Student: Which surface does this minibinder cover on its target, a CesT family type III secretion system chaperone from Enterobacterales?

The target sequence is MTNEELLLLFGEYVGIRHLRFDISRSCQLQIGSDFLVMINEISEERLLLNAVVGKITPQGAEQSALTILSMNMLFAHVEGPYVTFDPHQNILMLSRPLETIGLDAMAMEESIRYLLQNVEHIRGALEEKEVALKIDIS

The starting binder is NDYNNKPTPITMDQPEKVLDSLDAQGIELTLHKVTIRPDGYIDVTLRYEKDGIEKQRIYRIKREPRQ

Predicted structure:
């Protein structure tokens, strides 16, 4: 099964017909106003799931840097996602590779759910530290 | 960017004919975005380039889960 076939079946499983990659081998899935996931093809056997955590000021990024690095250390122990920061867009992202060999639509949905649960956990942790984070997805 | 100056109309129709037409012309999407709305509808944004001009279409359709 190709990554295109998997994406189409995943879409049908969650009620979205005609899911396909664009010319950059990317597909964007927005869930309400709170979550944005980019599904990128890395290879014929791998996808990269990228979720927006939020927009953060450079000062907020500096304030939270060690907290974020500590989260990445814990994620590495469980083969979890990893947090990245785009300094040009001031966006925190949460990324996780997904092996697609033998993967079905249900397992893909579970992987996205896991990613978004961790987005929520990171947002909560930053809120507790009073780090300003803009979540408005557009 | 041309579409930012004019709101893209939302069509309460299915995107199948447009997707078939783009496939027949060999035109690939530059963006495929799907927005799952809390009201049970989805918005399907199709962006593509034709003759050097970026075009965008947005469809609002009812979500139809399988199973």
């Amino acid at each position: 099964m190709t990554n295109e076939e998997l994406l189409l079946l995943f879409g049908e499983y969650v009620g979205i017909r005609h899911l396909r990659f664009d010319i950059s081998r990317s597909c964007q899935l927005q869930i309400g106003s709170d979550f944005l996931v980019m599904i990128n093809e890395i290879s014929e056997e791998r996808l990269l799931l990228n979720a927006v955590v939020g927009k953060i000021t450079p000062q907020g990024a500096e304030q939270s840097a060690l907290t974020i690095l500590s989260m990445n250390m814990l994620f590495a122990h469980v083969e979890g996602p990893y947090v990245t920061f785009d300094p040009h867009q001031n966006i925190l992202m949460l990324s996780r590779p997904l092996e697609t060999i033998g993967l079905d639509a249900m397992a893909m949905e579970e992987s996205i759910r896991y990613l978004l649960q961790n987005v929520e956990h990171i947002r909560g942790a930053l809120e507790e530290k009073e780090v300003a984070l803009k979540i408005d997805i557009s | 960017n041309d579409y930012n100056n004019k709101p893209t109309p939302i069509t309460m129709d299915q995107p199948e004919k447009v997707l078939d037409s783009l496939d027949a012309q060999g035109i690939e999407l530059t963006l495929h975005k799907v927005t799952i709305r809390p009201d049970g509808y989805i918005d399907v944004t199709l962006r593509y380039e034709k003759d050097g001009i970026e075009k965008q279409r947005i469809y609002r359709i009812k979500r139809e889960p399988r199973q």

Tutor: It covers the target's loop from Gly15 to Ile23, the strand around Gln28 and Gln30, and a helix end at Val14. The binder's second strand pairs with that strand, while its first helix faces the loop. All structures and binding effects here come from computation, not measurement.

Student: What happens with p.Leu29His and p.Pro65Tyr, both in binder loops?

Tutor: The modelled interface deteriorates sharply. Leu29 rests against the target's Arg20 and Asp22, and Pro65 grazes Glu12 and Gly15. The variant has no reliable placement, so its contacts are unknown and neither substitution can be singled out.

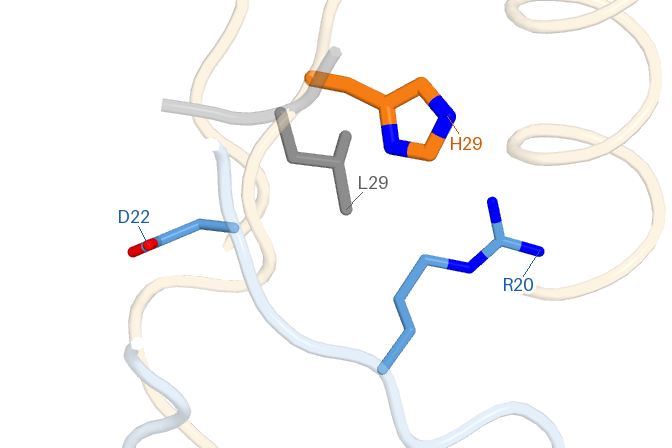
Position of p.Leu29His near target Arg20 and Asp22, overlaid on the earlier pose, with the old side chain gray, the new orange and target residues blue. Throughout, dashed lines are the polar contacts of just the one model drawn; the text goes by what most predictions agree on, which may be fewer bonds.

Student: And p.Leu29Tyr alone?

Tutor: It ranks far lower. Like leucine, tyrosine touches the target's Arg20 and Asp22 and makes a backbone hydrogen bond with Ile23. The contacts offer no explanation, though a rigid ring may fit poorly here.

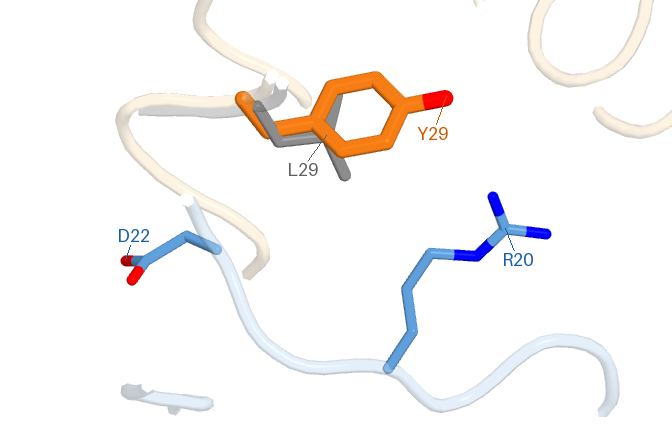
Close-up of p.Leu29Tyr with target Arg20 and Asp22.

Student: What about p.Leu29Val with p.Thr30Ser, in the adjoining strand?

Tutor: This is a poorer predicted binder. Valine keeps the target's Asp22 and Ile23 but loses Arg20, while position 30 barely reaches the target either way. The binder's helix also loses contacts with target His18. Either substitution could be responsible.

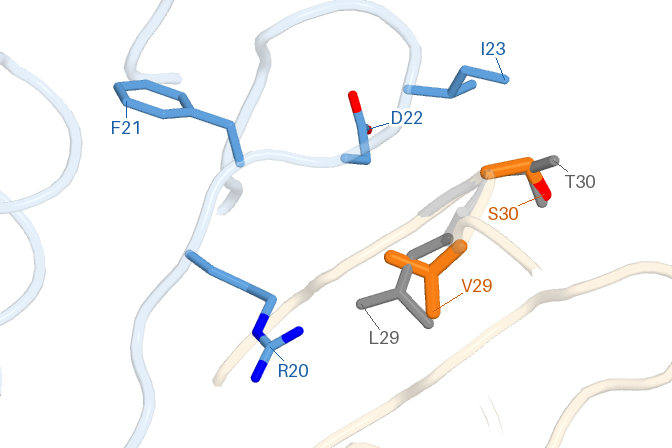
Close-up of p.Leu29Val and p.Thr30Ser beside target Arg20 to Ile23.

Student: How does p.Leu29Thr fare?

Tutor: It is predicted to strengthen binding greatly, and becomes the current lead. Threonine keeps the backbone bond to target Ile23 but gives up the packing against Arg20 and Asp22. Its hydroxyl may suit these charged neighbors, though no new contact accounts for the gain.

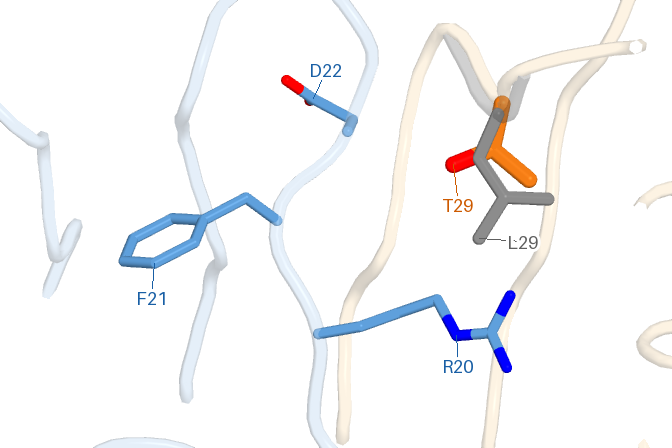
Close-up of p.Leu29Thr with target Arg20, Phe21 and Asp22.

Student: What does p.Val34His do in the binder's second strand?

Tutor: It is computed to be unfavorable. Valine lies against the target's Ile16, Leu19 and Leu29. Histidine preserves the strand pairing and adds a hydrogen bond to Arg17's backbone, but loses Leu29. This hydrophobic patch probably prefers a compact, nonpolar partner.

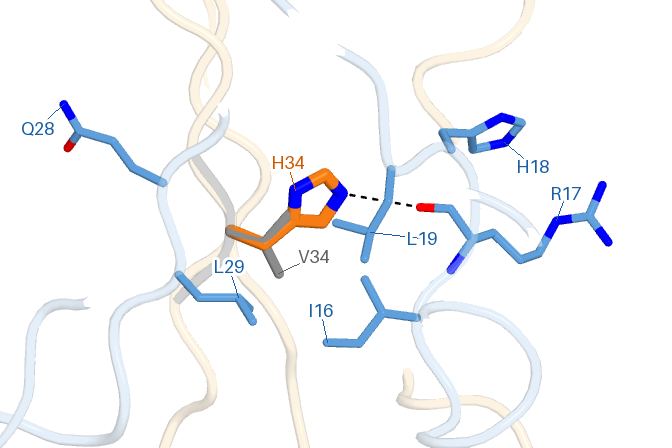
Close-up of p.Val34His among target Ile16, Arg17, Leu19 and Leu29.

Student: Suppose p.Thr29Leu is combined with p.Thr35Val in that strand?

Tutor: The variant ranks far below the current lead. Leucine regains the target's Arg20 and Asp22, and valine touches Gln30 as threonine does, but binder Leu31 and Ile36 lose some packing. Undoing the favorable threonine at 29 plausibly contributes, while valine's share is unknown.

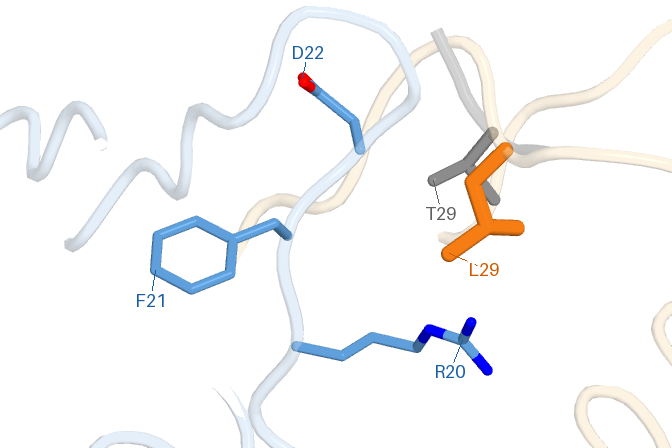
Close-up of p.Thr29Leu with target Arg20, Phe21 and Asp22.

Student: What about p.Glu28Asp, in the loop before that strand?

Tutor: It is predicted to weaken binding severely. Glu28 leans on target Ile23, whereas the aspartate variant cannot be placed with confidence. The charge is unchanged, so side-chain length may matter.

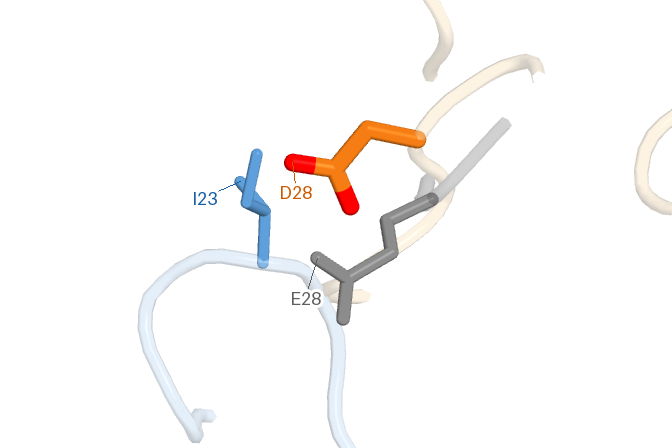
Position of p.Glu28Asp near target Ile23, overlaid on the earlier pose.

Student: And p.Asp23Ser in the binder's first helix?

Tutor: That is a much poorer predicted binder. Aspartate forms a salt bridge with target Arg20, while neutral serine finds no lasting partner. Binder Leu19 also slips off His18. Losing the charge pair is a likely contributor.

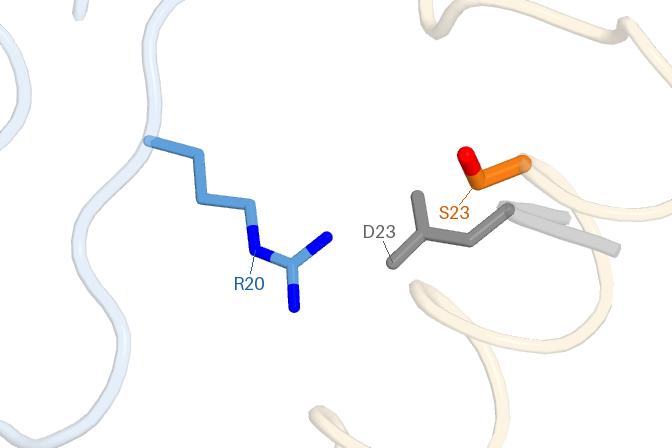
Close-up of p.Asp23Ser with target Arg20.

Student: What follows from p.Pro15Tyr in that helix, with p.Arg63Gln in the tail?

Tutor: The modelled interface improves, and the current lead takes both. Pro15 touches target His18, whereas tyrosine only brushes Arg17, His18 and Arg20. Glutamine keeps arginine's hydrogen bond to the Val14 backbone and contacts Gly15.

Binder Met12 and Asp13 now engage target Arg17, and Thr29 hydrogen-bonds to Arg20. The binder's Asp23 salt bridge and Glu28 packing disappear, so neither is indispensable in every design. The credit cannot be divided between the substitutions.

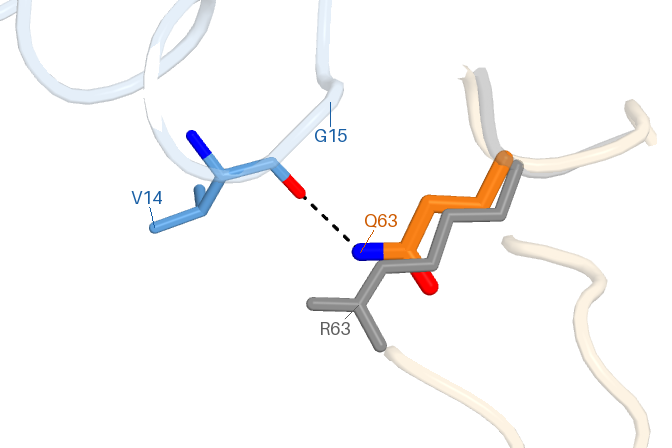
Close-up of p.Arg63Gln with target Val14 and Gly15.

Student: Further along the tail, what does p.Arg66Phe do?

Tutor: It is computed to be strongly unfavorable. Arginine lies against target Val14 and pairs with Glu109, despite the like charge of Arg113 nearby. Phenylalanine holds no stable contact, which suggests that the long, positive side chain anchors the tail.

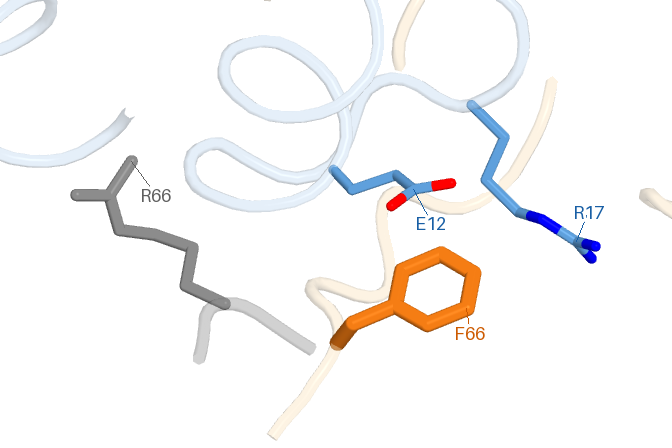
Close-up of p.Arg66Phe with target Glu12 and Arg17, the old binder overlaid on the new pose.

Student: How about p.Thr29Met, back in the loop?

Tutor: It ranks about level, so threonine stays. Methionine trades the hydrogen bond to target Arg20 for packing against Arg20 and Asp22 and a backbone bond with Ile23. The binder's helix regains its salt bridge to Arg20 but loses those to Arg17. Polarity is evidently not required here, and flexibility may let methionine fit where tyrosine struggles.

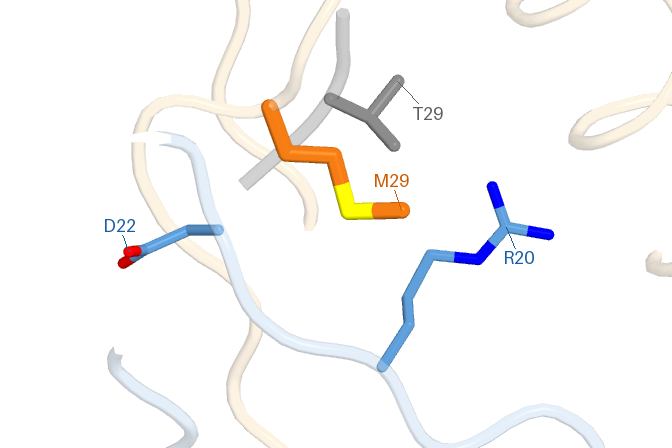
Close-up of p.Thr29Met with target Arg20 and Asp22, the old binder overlaid on the new pose.

Student: What about p.Leu31Ile in the second strand?

Tutor: The modelled interface deteriorates. Leucine reaches the target's Leu19 and Arg20, but isoleucine reaches only Arg20, and binder Asp13 loses its salt bridge to Arg17. Branching nearer the backbone may fit this spot less well.

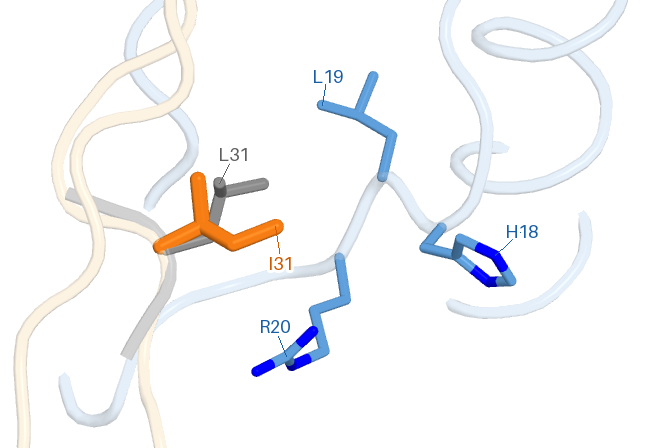
Close-up of p.Leu31Ile with target His18, Leu19 and Arg20.

Student: And p.Glu16Asp in the helix, with p.Glu64Asp in the tail?

Tutor: Predicted binding is essentially unchanged, and neither is carried forward. Both aspartates keep their salt bridges to target Arg17, and the hydrogen bonds to His18 and Gly15 survive, although some packing is lost. Charge seems to matter more than length for this pair.

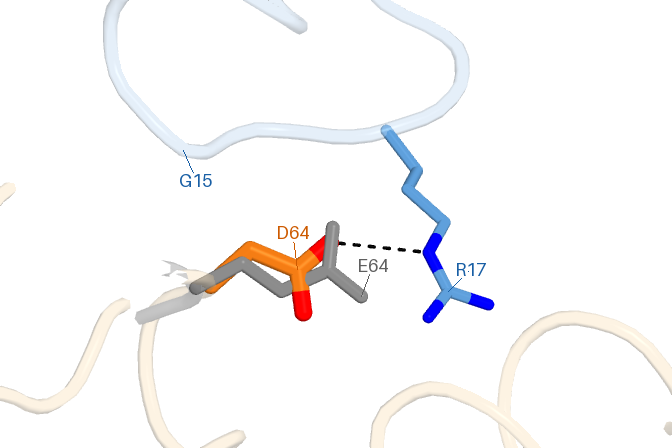
Close-up of p.Glu64Asp with target Gly15 and Arg17.

Student: What does p.His32Phe do in the second strand?

Tutor: It is a better predicted binder and becomes the current lead. Histidine here only skims target Gln28. Phenylalanine settles against Leu19, Arg20 and Cys27 and makes a backbone hydrogen bond with Gln28. Its nonpolar ring probably covers this patch better. Binder Asp23 also regains Arg20, while Asp13 loses Arg17.

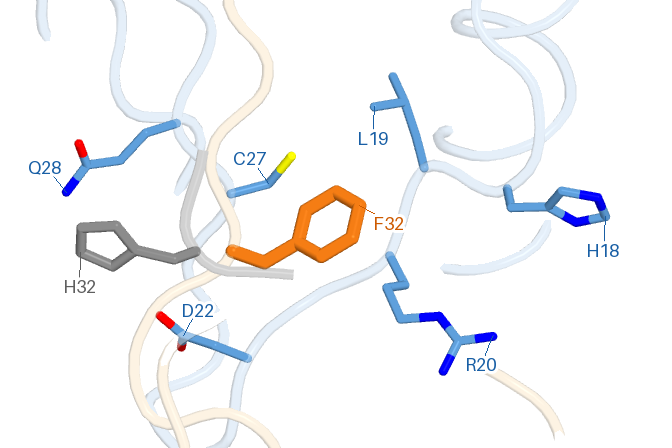
Close-up of p.His32Phe among target Leu19, Arg20, Cys27 and Gln28.

Student: What about p.Leu19Phe in the helix, with p.Pro65Val in the tail?

Tutor: Together they are predicted to weaken binding. Phenylalanine touches the target's His18 and Arg20 just as leucine does, and valine loses proline's faint contact with Glu12 and Gly15. Binder Leu31 leaves Gln28, while Tyr15 and Glu64 gain contacts with Arg17. These mixed changes identify no clear cause.

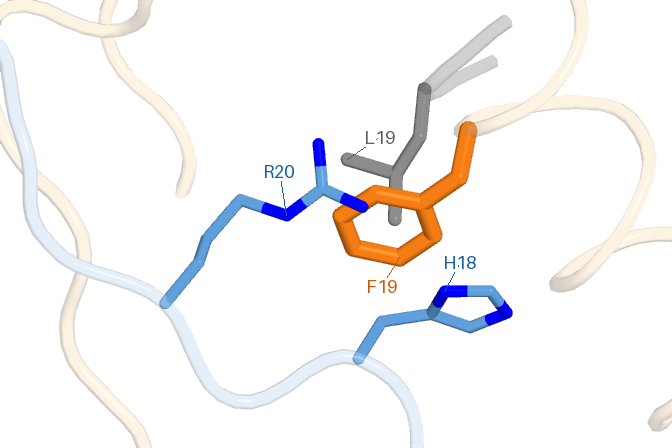
Close-up of p.Leu19Phe with target His18 and Arg20.

Student: How does the loop substitution p.Glu28Asp fare on the current lead?

Tutor: It ranks lower. Glutamate touches target Ile23, but aspartate has no persistent contact. Binder Leu19 and Asp23 also lose Arg20, and new contacts from Asp13 and Thr29 apparently fail to compensate. Again, the longer side chain seems preferable.

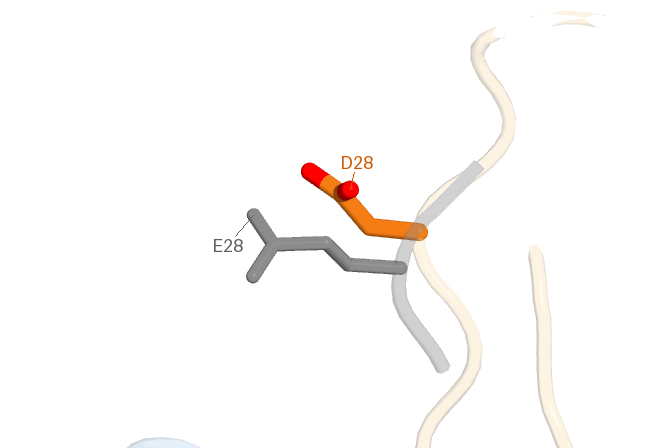
Close-up of p.Glu28Asp, with the old binder overlaid on the new pose.

Student: Which design is best overall?

Tutor: The one carrying p.Pro15Tyr, p.Leu29Thr, p.His32Phe and p.Arg63Gln. It ranks far above the start, and its interface is predicted with confidence.

Its sequence is NDYNNKPTPITMDQYEKVLDSLDAQGIETTLFKVTIRPDGYIDVTLRYEKDGIEKQRIYRIKQEPRQ

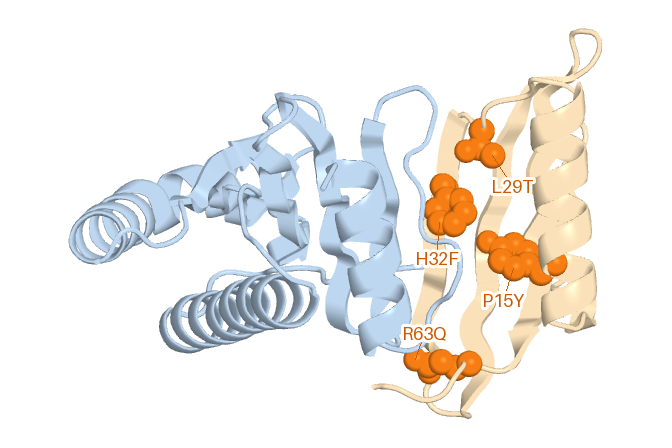
The whole final complex, with the target pale blue, the binder pale orange and side chains that differ from the start as orange spheres.

Student: So what does this target want from a binder?

Tutor: The predictions favor a strand that pairs with the target's Gln28 to Gly32 and presents nonpolar side chains. Binder Phe32, Val34 and Ile36 together cover target Ile16, Leu19, Cys27, Leu29 and Ile31, and leucine is preferred to isoleucine at binder position 31.

Around that core, they favor complementary charges: acids at binder positions 16 and 23 for target Arg17 and Arg20, and arginine at 66 for Glu109. The binder's loop does best with glutamate at 28 and threonine or methionine at 29, beside target Ile23. Tyr15 and Gln63 are supported only as a pair.

They argue against tyrosine at binder position 29, histidine at 34, the shorter acid at 28, serine at 23 and phenylalanine at 66.